Antibody Fv designs against a DUF4326 domain-containing protein

A glutamate on a helix of the target, a DUF4326 domain-containing protein, stood out in the starting complex for its hydrogen bonds to both backbone and side-chain groups of the antibody's CDR-H2 loop. Nothing here was measured: the structures and all effects on binding were computed predictions.

Target sequence: MTPKRIQMTRNKPWRCEAPEAVKVDRSTKWGNPFRIGDDMPGAPGVPMDAEDVCQCFELLTIPTLPVHELTDKDLACWCAPGAPCHADVLLKYANRCAGQSSADGEM

Starting Fv: VH: QITLKESGPTLVKPTQTLTLTCTFSGFSLSTGVRAISWIRQPPGKALEWLASIGEFDSKLNNPSLKSRLTVTKDTSKNQVVLTMTNMDPVDTATYYCARAYSGNGSPYYFNIWGQGTLVTVSS VL: DIQMTQSPSSLSTSVGDRVTITCRASQDISNNLAWYQQKPGKAPKLLIYAANKLESGVASRFSGSGSGTDFTFTISSLQPEDVATYFCQQQYDLPITFGQGTKLEIK

Structure prediction before any mutation:
Amino acid sequence: MTPKRIQMTRNKPWRCEAPEAVKVDRSTKWGNPFRIGDDMPGAPGVPMDAEDVCQCFELLTIPTLPVHELTDKDLACWCAPGAPCHADVLLKYANRCAGQSSADGEM
Amino acid sequence: QITLKESGPTLVKPTQTLTLTCTFSGFSLSTGVRAISWIRQPPGKALEWLASIGEFDSKLNNPSLKSRLTVTKDTSKNQVVLTMTNMDPVDTATYYCARAYSGNGSPYYFNIWGQGTLVTVSS
Amino acid sequence: DIQMTQSPSSLSTSVGDRVTITCRASQDISNNLAWYQQKPGKAPKLLIYAANKLESGVASRFSGSGSGTDFTFTISSLQPEDVATYFCQQQYDLPITFGQGTKLEIK
């Protein structure tokens, strides 16, 4: 079964439907520190959109996270289905081809 | 072994667009490259980071160069391509591609570099 | 932008001497600092990462220390092959920035 992003909502307890899912919002270490509307890093006055915050997350935040802990886990976040979300970035890095993180150590 | 090699023109005229290609060998872009960065060094001056592209195609550019930079990748060819518009003599530099290596969640540092290519911008 | 200022700009000393180069960041960067060696006509070579960690395959005479804003790079006993320019680099924030370099020569 392919790991997926699950939307958290206040109206429905997502944990009943996905008890094994890991919360990746800003209440956890997995949260995206880049906020929509904040200035692009190094560019005062240029606000980030949803795509920008995800690009910053991949390039600046992913390297600091132990993403292997999320392998084969569904991820829960507040983002609307289909909207750009850092959880999709986490899914890609946590579930990429076998040996990628091990191969990094062989250099 | 993993290697990177820059290729492209060594002489361009002012206002022209520079296109440089970074070619990888010994490793698949799809399975082990976290990010590729372009970094340049004017003669006798400090290194300057230009742009980075992630394994899943996220891109960041140095804000000081704004929209002059485009970075793309072609996974099937193990290539990352830098395009830099409106070249000026001050852009004369050795251009490097580099890979950061992080095997355990460590900070991201450039541990593999190409040999570099000198690009001269002159009439 | 985070400015990285190195001292001295050049240094001439004898084989076997202890060499010390400093790097100051314009703001607190924790331990997010690397040191590189660059020989003429060659690409930089990573020596030290995370302020004080030796890259694999790098000679043990090289070391680094410091955190926050003040960092030190040391060669315990200078060898002839250590003639090069040495740079510090921060990856705490965008844009990624480098020190101007310290040119090391042997008398």
């Amino acid at each position: 079964m392919t790991p997926k992003r699950i939307q958290m909502t206040r109206n429905k307890p997502w944990r009943c439907e996905a008890p094994e899912a890991v919360k990746v919002d800003r209440s956890t270490k997995w949260g995206n520190p880049f906020r929509i509307g904040d200035d692009m890093p190094g560019a005062p006055g240029v606000p980030m959109d949803a795509e920008d915050v995800c690009q910053c997350f991949e390039l600046l935040t992913i390297p600091t996270l132990p993403v292997h802990e999320l392998t084969d886990k569904d991820l829960a976040c507040w983002c609307a289905p289909g909207a750009p979300c850092h959880a999709d970035v986490l899914l890609k890095y946590a579930n990429r081809c076998a040996g990628q993180s091990s191969a990094d150590g062989e250099m | 072994q993993i290697t990177l090699k820059e290729s492209g023109p060594t002489l361009v005229k002012p206002t022209q667009t520079l296109t440089l290609t970074c070619t990888f060998s010994g490793f698949s872009l799809s399975t082990g490259v976290r990010a590729i960065s372009w970094i340049r060094q004017p003669p006798g001056k400090a290194l300057e980071w230009l742009a980075s592209i992630g394994e899943f195609d996220s891109k960041l550019n140095n804000p000081s160069l704004k929209s002059r930079l485009t970075v793309t990748k072609d996974t099937s060819k193990n290539q990352v391509v830098l395009t830099m518009t409106n070249m000026d003599p001050v852009d004369t530099a050795t251009y490097y591609c580099a890979r950061a290596y992080s095997g355990n969640g460590s900070p991201y540092y450039f541990n593999i570099w190409g040999q570099g290519t000198l690009v001269t911008v002159s009439s | 932008d985070i400015q990285m200022t190195q001292s001295p700009s050049s240094l001439s000393t004898s084989v076997g001497d202890r060499v010390t180069i400093t790097c100051r960041a314009s703001q607190d960067i924790s331990n997010n600092l690397a040191w590189y060696q660059q020989k003429p006509g060659k690409a930089p070579k990573l020596l030290i990462y995370a302020a004080n960690k030796l890259e694999s395959g790098v000679a043990s005479r090289f070391s680094g220390s410091g955190s926050g804003t003040d960092f030190t790079f040391t060669i315990s006993s200078l060898q002839p092959e250590d003639v090069a320019t040495y740079f510090c680099q921060q990856q705490y924030d965008l844009p990624i920035t480098f020190g101007q370099g310290t040119k090391l020569e042997i008398k």

Numbering is sequential along each chain. At the start, heavy-chain Glu55, Phe56 and Ser58 gathered around that glutamate, target Glu58. CDR-H1 and CDR-H3 reached the target's C-terminal tail, and light-chain Leu94 rested against target Pro41 and Leu60. Each candidate was made from, and compared with, the best design so far, called the incumbent.

Candidate 1. The heavy-chain swap Y101K replaced a CDR-H3 tyrosine that lay against target Met107. Predicted affinity stayed about the same, and the starting design remained the incumbent. The lysine found no steady partner, which suggested that the ring's contact with the tip of the tail was worth little.

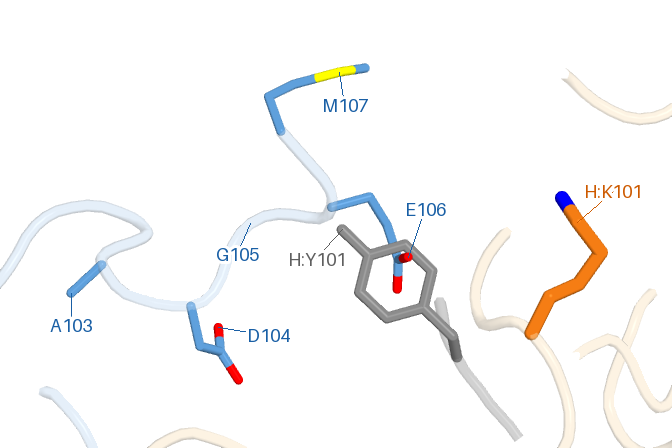
Heavy-chain Y101K near target Ala103 to Met107, with the old side chain gray, the new one orange and target residues blue. Here and below, any dashes link polar atoms that lie close in one sampled model; the description keeps to bonds found in a majority of the models.

Candidate 2. Heavy-chain S58T altered a CDR-H2 serine that nestled against target Gln55, Glu58 and Leu59 and hydrogen-bonded to Glu58. Predicted affinity fell sharply, and the swap was dropped. The Fv could no longer be placed reliably on the target. Threonine keeps the hydroxyl but adds a branching methyl, for which there was probably no room so close to the helix.

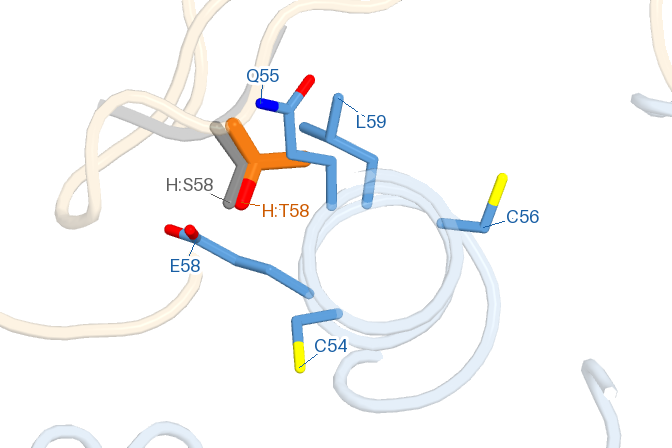
Heavy-chain S58T laid onto the incumbent's pose, beside target Gln55, Glu58 and Leu59.

Candidate 3. CDR-H1 received heavy-chain S30N, T31Q and A35Y. The serine had grazed target Gln100, the threonine had rested on it, and the alanine had just reached target Leu59. The set was predicted to weaken binding and was not kept. Its bound position was uncertain, so contacts could not explain the loss. All three side chains grew, making crowding a possibility.

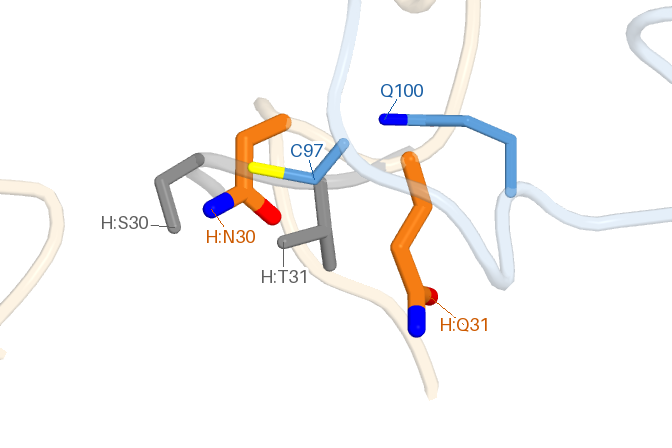
Heavy-chain T31Q and S30N with target Cys97 and Gln100.

Candidate 4. Heavy-chain G54Y put an aromatic ring in place of a CDR-H2 glycine that lightly touched target Glu58 and Leu59. Predicted affinity decreased greatly, and the incumbent stood. No dependable complex emerged. The gap between this loop and the helix was likely far too small for tyrosine.

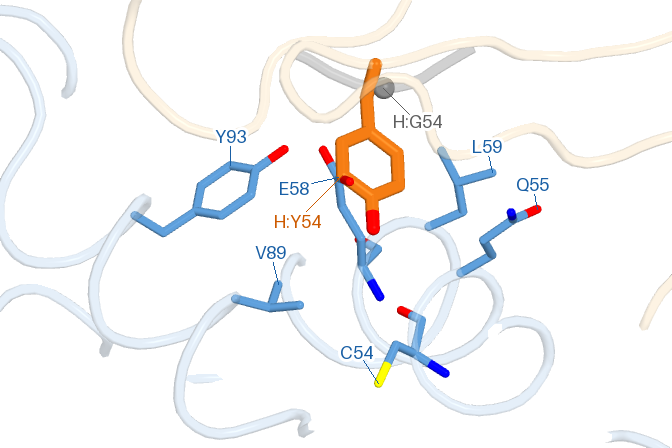
Heavy-chain G54Y on the incumbent's pose, near target Glu58, Leu59 and Tyr93.

Candidate 5. Heavy-chain R34S was paired with G54L. The CDR-H1 arginine had formed a salt bridge with target Asp104 while sitting near the like charge of target Arg96, and the glycine had skimmed target Glu58 and Leu59. The pair was predicted to impair binding severely and was discarded. The model settled on no clear arrangement. Excess bulk at heavy-chain position 54 would fit the tyrosine result, although the arginine swap may have contributed.

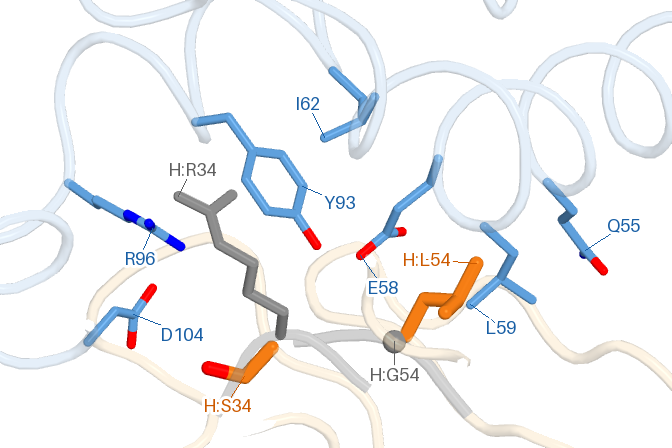
Heavy-chain R34S and G54L on the incumbent's pose, with target Glu58, Leu59, Arg96 and Asp104.

Candidate 6. Heavy-chain Y101P exchanged the tyrosine on target Met107 for proline. Predicted affinity hardly moved, so the incumbent was retained. Proline made no lasting contact, but target Pro63 gained packing from heavy-chain Arg34 and a backbone-to-backbone hydrogen bond with heavy-chain Gly105. Proline's restricted backbone may have rearranged the loop without net benefit.

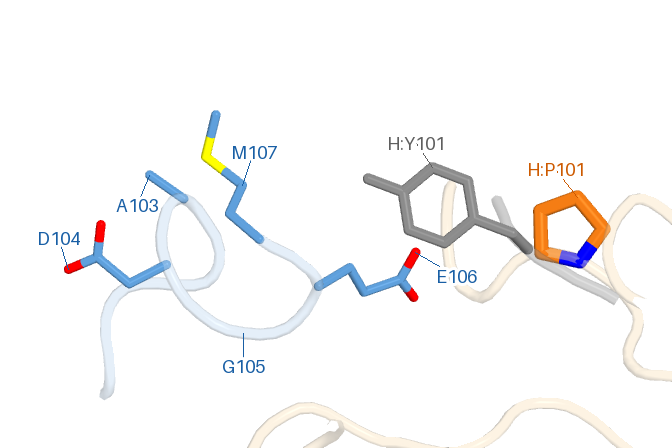
Heavy-chain Y101P beside target Ala103 to Met107.

Candidate 7. Heavy-chain F56Y, D57R and S58Q changed consecutive CDR-H2 residues. The phenylalanine had leaned on target Lys92 and Tyr93, with its backbone hydrogen-bonded to target Glu58. The aspartate had brushed that glutamate, and the serine had bonded to it. A steep fall in predicted affinity ruled the set out. No reliable contacts could be read. Since threonine alone had been costly at heavy-chain position 58, glutamine was a plausible cause, but it was not isolated.

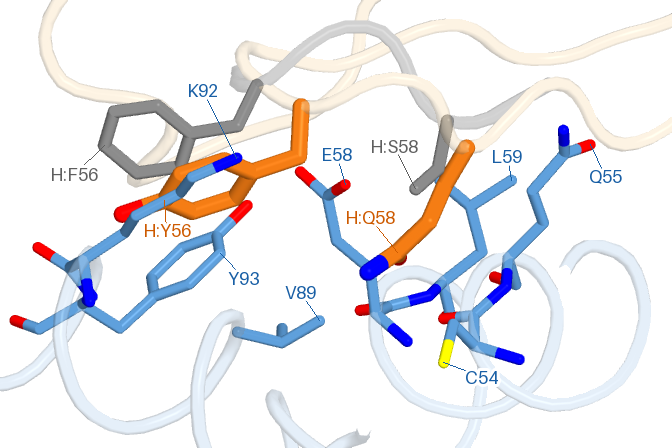
Heavy-chain S58Q and F56Y on the incumbent's pose, with target Glu58, Leu59, Lys92 and Tyr93.

Candidate 8. Heavy-chain E55R reversed the charge of a CDR-H2 glutamate that made a salt bridge with target Arg96 and a backbone hydrogen bond to target Glu58. The swap was predicted to weaken binding greatly and was rejected. The Fv's placement became uncertain, probably because attraction to the target arginine had turned into repulsion.

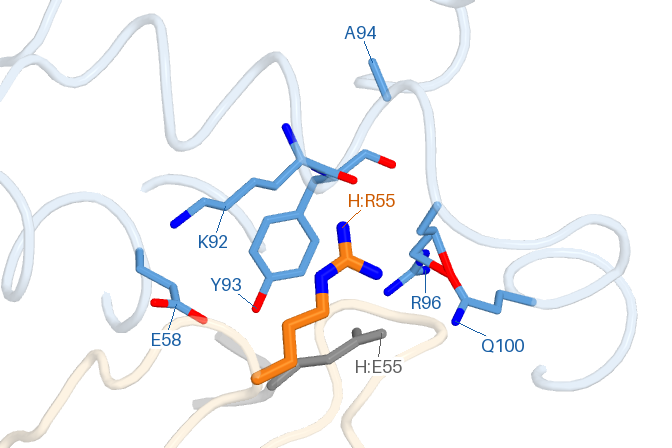
Heavy-chain E55R on the incumbent's pose, near target Glu58, Tyr93 and Arg96.

Candidate 9. In CDR-H3, heavy-chain Y101F and S106L replaced the tyrosine on target Met107 and a serine at the edge of target Pro63. Predicted affinity was essentially level, and neither swap was adopted. The phenylalanine had no steady contact, and the leucine only grazed target Pro63 and Thr64. Apparently neither buried enough nonpolar surface to matter.

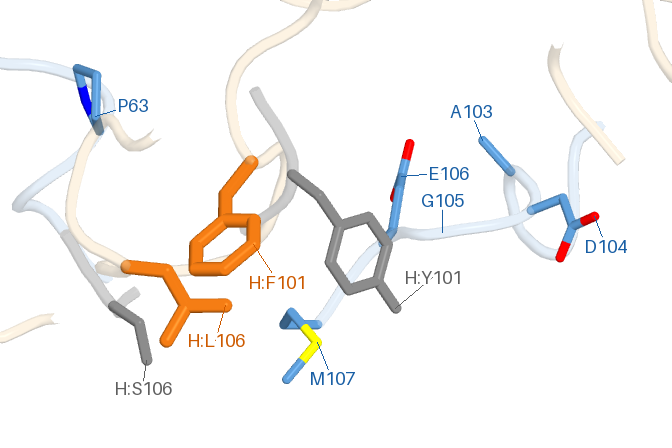
Heavy-chain Y101F and S106L with target Pro63 and Ala103 to Met107.

Candidate 10. Heavy-chain S30Y and T31H changed the residues beside target Gln100, while E55N neutralized the glutamate paired with target Arg96. Predicted affinity decreased sharply, leaving the incumbent in place. There was no trustworthy complex to inspect. Loss of the salt bridge could account for both this result and E55R, though the bulkier CDR-H1 residues might also have interfered.

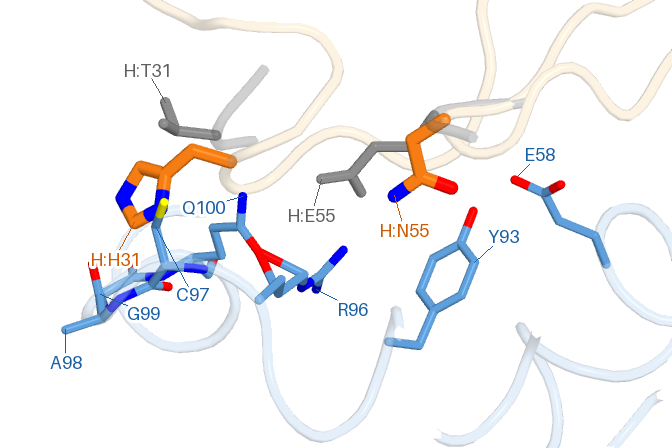
Heavy-chain T31H and E55N on the incumbent's pose, with target Glu58, Arg96 and Gln100.

Candidate 11. Heavy-chain V33I and G54A each added one carbon. The CDR-H1 valine had no steady target contact, and the glycine had only skimmed target Glu58 and Leu59. Predicted affinity rose, and this candidate became the incumbent. Alanine now packed against both helix residues, while isoleucine still lacked a partner. A methyl plausibly filled a gap too tight for leucine or tyrosine, but the two swaps were not tested separately.

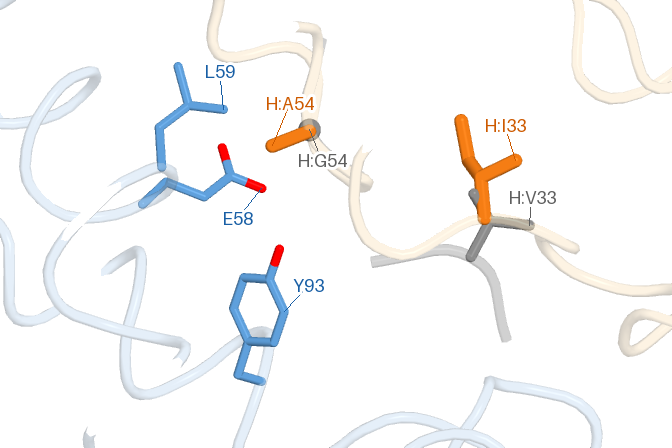
Heavy-chain V33I and G54A with target Glu58, Leu59 and Tyr93.

Candidate 12. Heavy-chain S106K placed a positive charge at a CDR-H3 position with no regular target contact in the new incumbent. Predicted affinity was little changed, and serine stayed. The Fv shifted on the target, yet the lysine also went unpaired, presumably facing solvent.

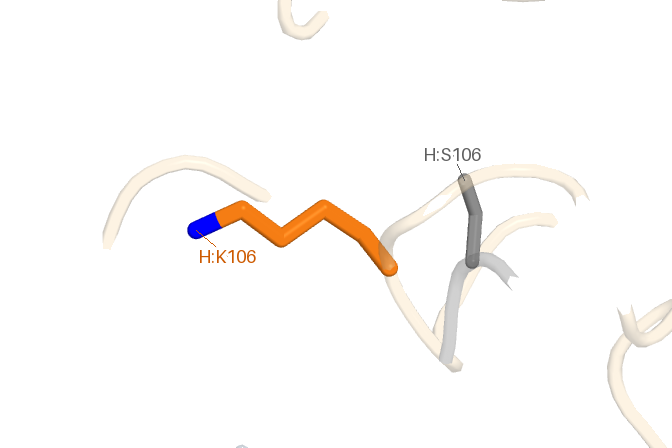
Heavy-chain S106K, with no target residue near enough to be drawn.

Candidate 13. Heavy-chain F56H came with Y101L and G103E. The phenylalanine had packed against target Glu58, Lys92 and Tyr93, the tyrosine now lay on target Glu106, and the glycine had no steady partner. Together the swaps were predicted to impair binding heavily, and none was kept. The binding mode was unresolved. Because heavy-chain position 101 had tolerated varied residues, the likelier causes were the smaller, more polar histidine ring or the added negative charge.

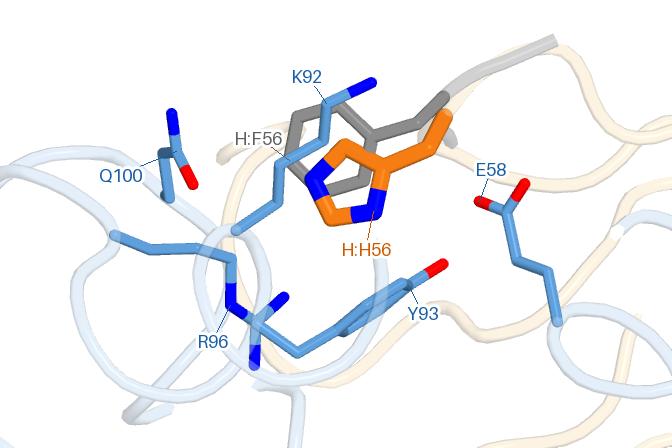
Heavy-chain F56H on the incumbent's pose, among target Glu58, Lys92, Tyr93 and Arg96.

Candidate 14. Heavy-chain S58R, A100Y and Y108W enlarged the serine bonded to target Glu58, a CDR-H3 alanine without steady contact, and a CDR-H3 tyrosine resting on target Leu60. Predicted affinity fell far below that of the incumbent, which stayed. The model could not position this Fv with confidence. Arginine in the serine's close quarters may have been enough, so the result said little about the other swaps.

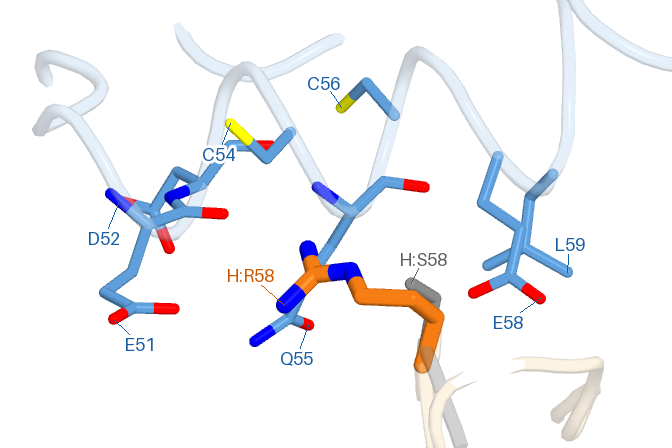
Heavy-chain S58R on the incumbent's pose, beside target Gln55, Glu58 and Leu59.

Candidate 15. Heavy-chain Y108F removed the hydroxyl from the tyrosine on target Leu60. This was predicted to strengthen binding, and it joined V33I and G54A in the incumbent. Phenylalanine kept the contact, although light-chain Leu94 lost its own with the same target leucine. A wholly nonpolar ring probably suited this hydrophobic patch, where a hydroxyl could lose water without gaining a partner.

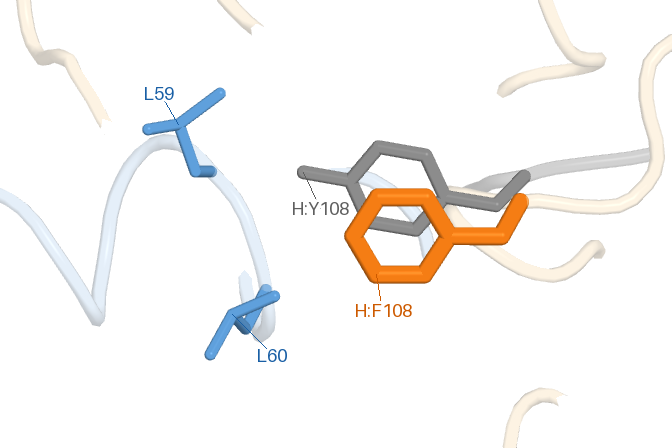
Heavy-chain Y108F with target Leu59 and Leu60.

Candidate 16. Heavy-chain S58Y and G103L replaced the serine set against target Gln55, Glu58 and Leu59 and a glycine that now brushed target Pro63. Predicted affinity decreased steeply, and both were abandoned. No well-defined complex resulted. A clash between tyrosine and the helix seemed likely, with the leucine's share unknown.

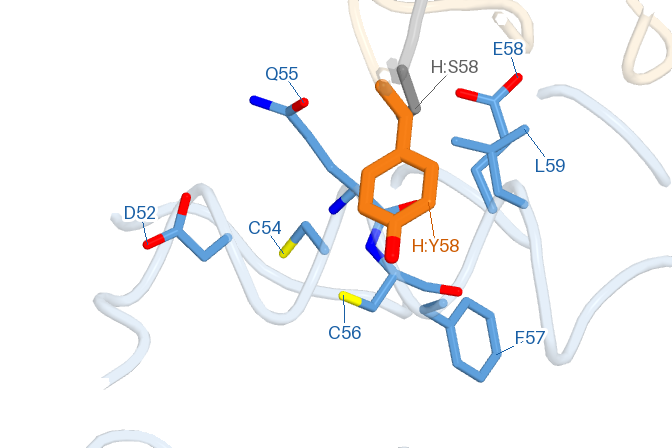
Heavy-chain S58Y on the incumbent's pose, near target Gln55, Glu58 and Leu59.

Candidate 17. Heavy-chain S58G, L60D and F108M were combined. The serine had hydrogen-bonded to target Glu58, the CDR-H2 leucine had covered target Leu59 and Leu60, and the phenylalanine had met target Leu60. The combination was predicted to weaken binding drastically, and the incumbent held. With the bound geometry in doubt, the cause could only be inferred: the swaps removed a bonding hydroxyl and an aromatic ring and set a charge against nonpolar surface.

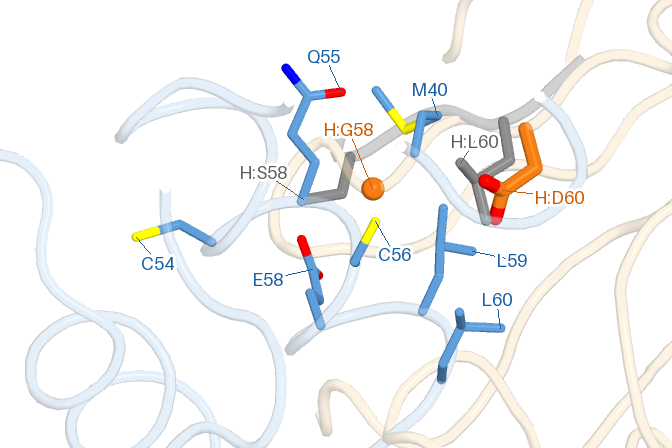
Heavy-chain S58G and L60D on the incumbent's pose, with target Glu58, Leu59 and Leu60.

Candidate 18. Heavy-chain R34A accompanied G103Q and G105S. The arginine still lay near target Arg96 but no longer had its salt bridge. Both glycines had grazed target Pro63, and the second also target Thr64. Predicted affinity increased greatly, and all three swaps entered the incumbent. The new serine packed against target Thr64, while the alanine and glutamine had no steady contacts. The Fv shifted: heavy-chain Gly26 and Ser30 gained backbone-to-backbone hydrogen bonds with target Ser102 and Gly99, respectively, and Ser30 also met target Ala98. Heavy-chain Pro107 left target Pro63, and heavy-chain Phe108 left target Leu60. Relief of charge repulsion may have let CDR-H1 settle along the tail, but no swap could be credited alone.

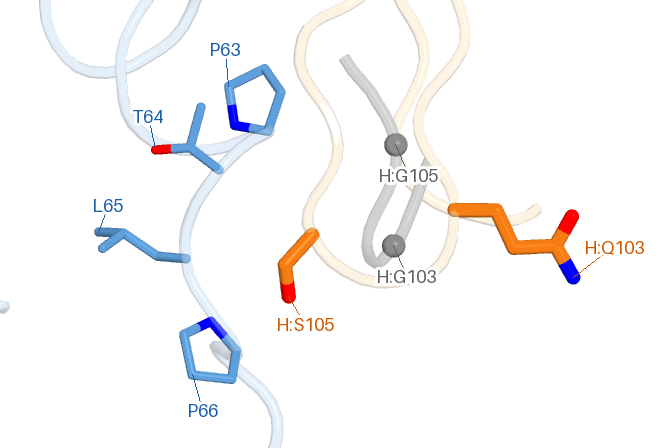
Heavy-chain G105S and G103Q near target Pro63 to Pro66, with the earlier binder laid onto this candidate's pose.

Candidate 18 was the best design overall, with predicted affinity far above the start. It carried heavy-chain V33I, R34A, G54A, G103Q, G105S and Y108F, and an unchanged light chain.

Final Fv: VH: QITLKESGPTLVKPTQTLTLTCTFSGFSLSTGIAAISWIRQPPGKALEWLASIAEFDSKLNNPSLKSRLTVTKDTSKNQVVLTMTNMDPVDTATYYCARAYSQNSSPFYFNIWGQGTLVTVSS VL: DIQMTQSPSSLSTSVGDRVTITCRASQDISNNLAWYQQKPGKAPKLLIYAANKLESGVASRFSGSGSGTDFTFTISSLQPEDVATYFCQQQYDLPITFGQGTKLEIK

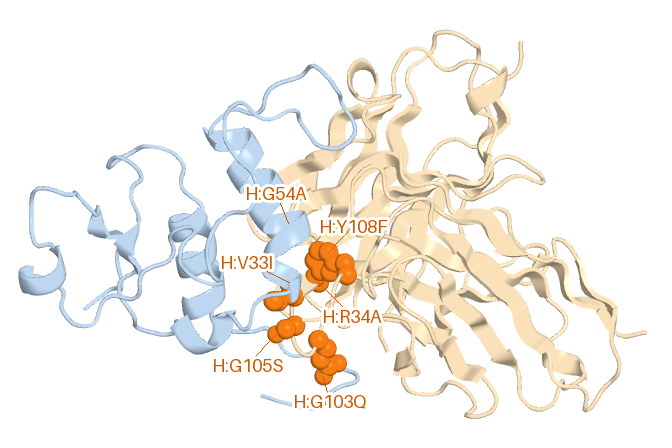
The whole final complex, with the target pale blue, the binder pale orange and side chains that differ from the start as orange spheres.

The predictions favored a close fit of CDR-H2 to the target helix around Glu58 and Leu59. That meant a small hydrogen-bonding serine at heavy-chain position 58, an acidic side chain at 55 facing target Arg96, and a residue as small as alanine at 54. Nonpolar packing surrounded this core in the final complex: heavy-chain Phe56 lay against target Glu58, Lys92, Tyr93 and Arg96, heavy-chain Leu60 against target Cys56 and Leu59, and light-chain Leu94 against target Pro41 and Leu60, though none was varied alone. Heavy-chain Ile33 had come to rest on target Ile62, Pro63 and Tyr93. Phenylalanine was preferred to tyrosine at heavy-chain position 108 and finished on target Leu59 and Pro63.

Beyond the core, the favored design held the target's tail through hydrogen bonds from heavy-chain Gly26, Ser30 and Thr31, with a small neutral residue at heavy-chain position 34. Heavy-chain positions 101 and 106 appeared permissive. The predictions argued against replacing heavy-chain Ser58, putting a large side chain at heavy-chain position 54, or bringing positive charge near target Arg96, and, less certainly, against placing a charge on target Leu59 and Leu60.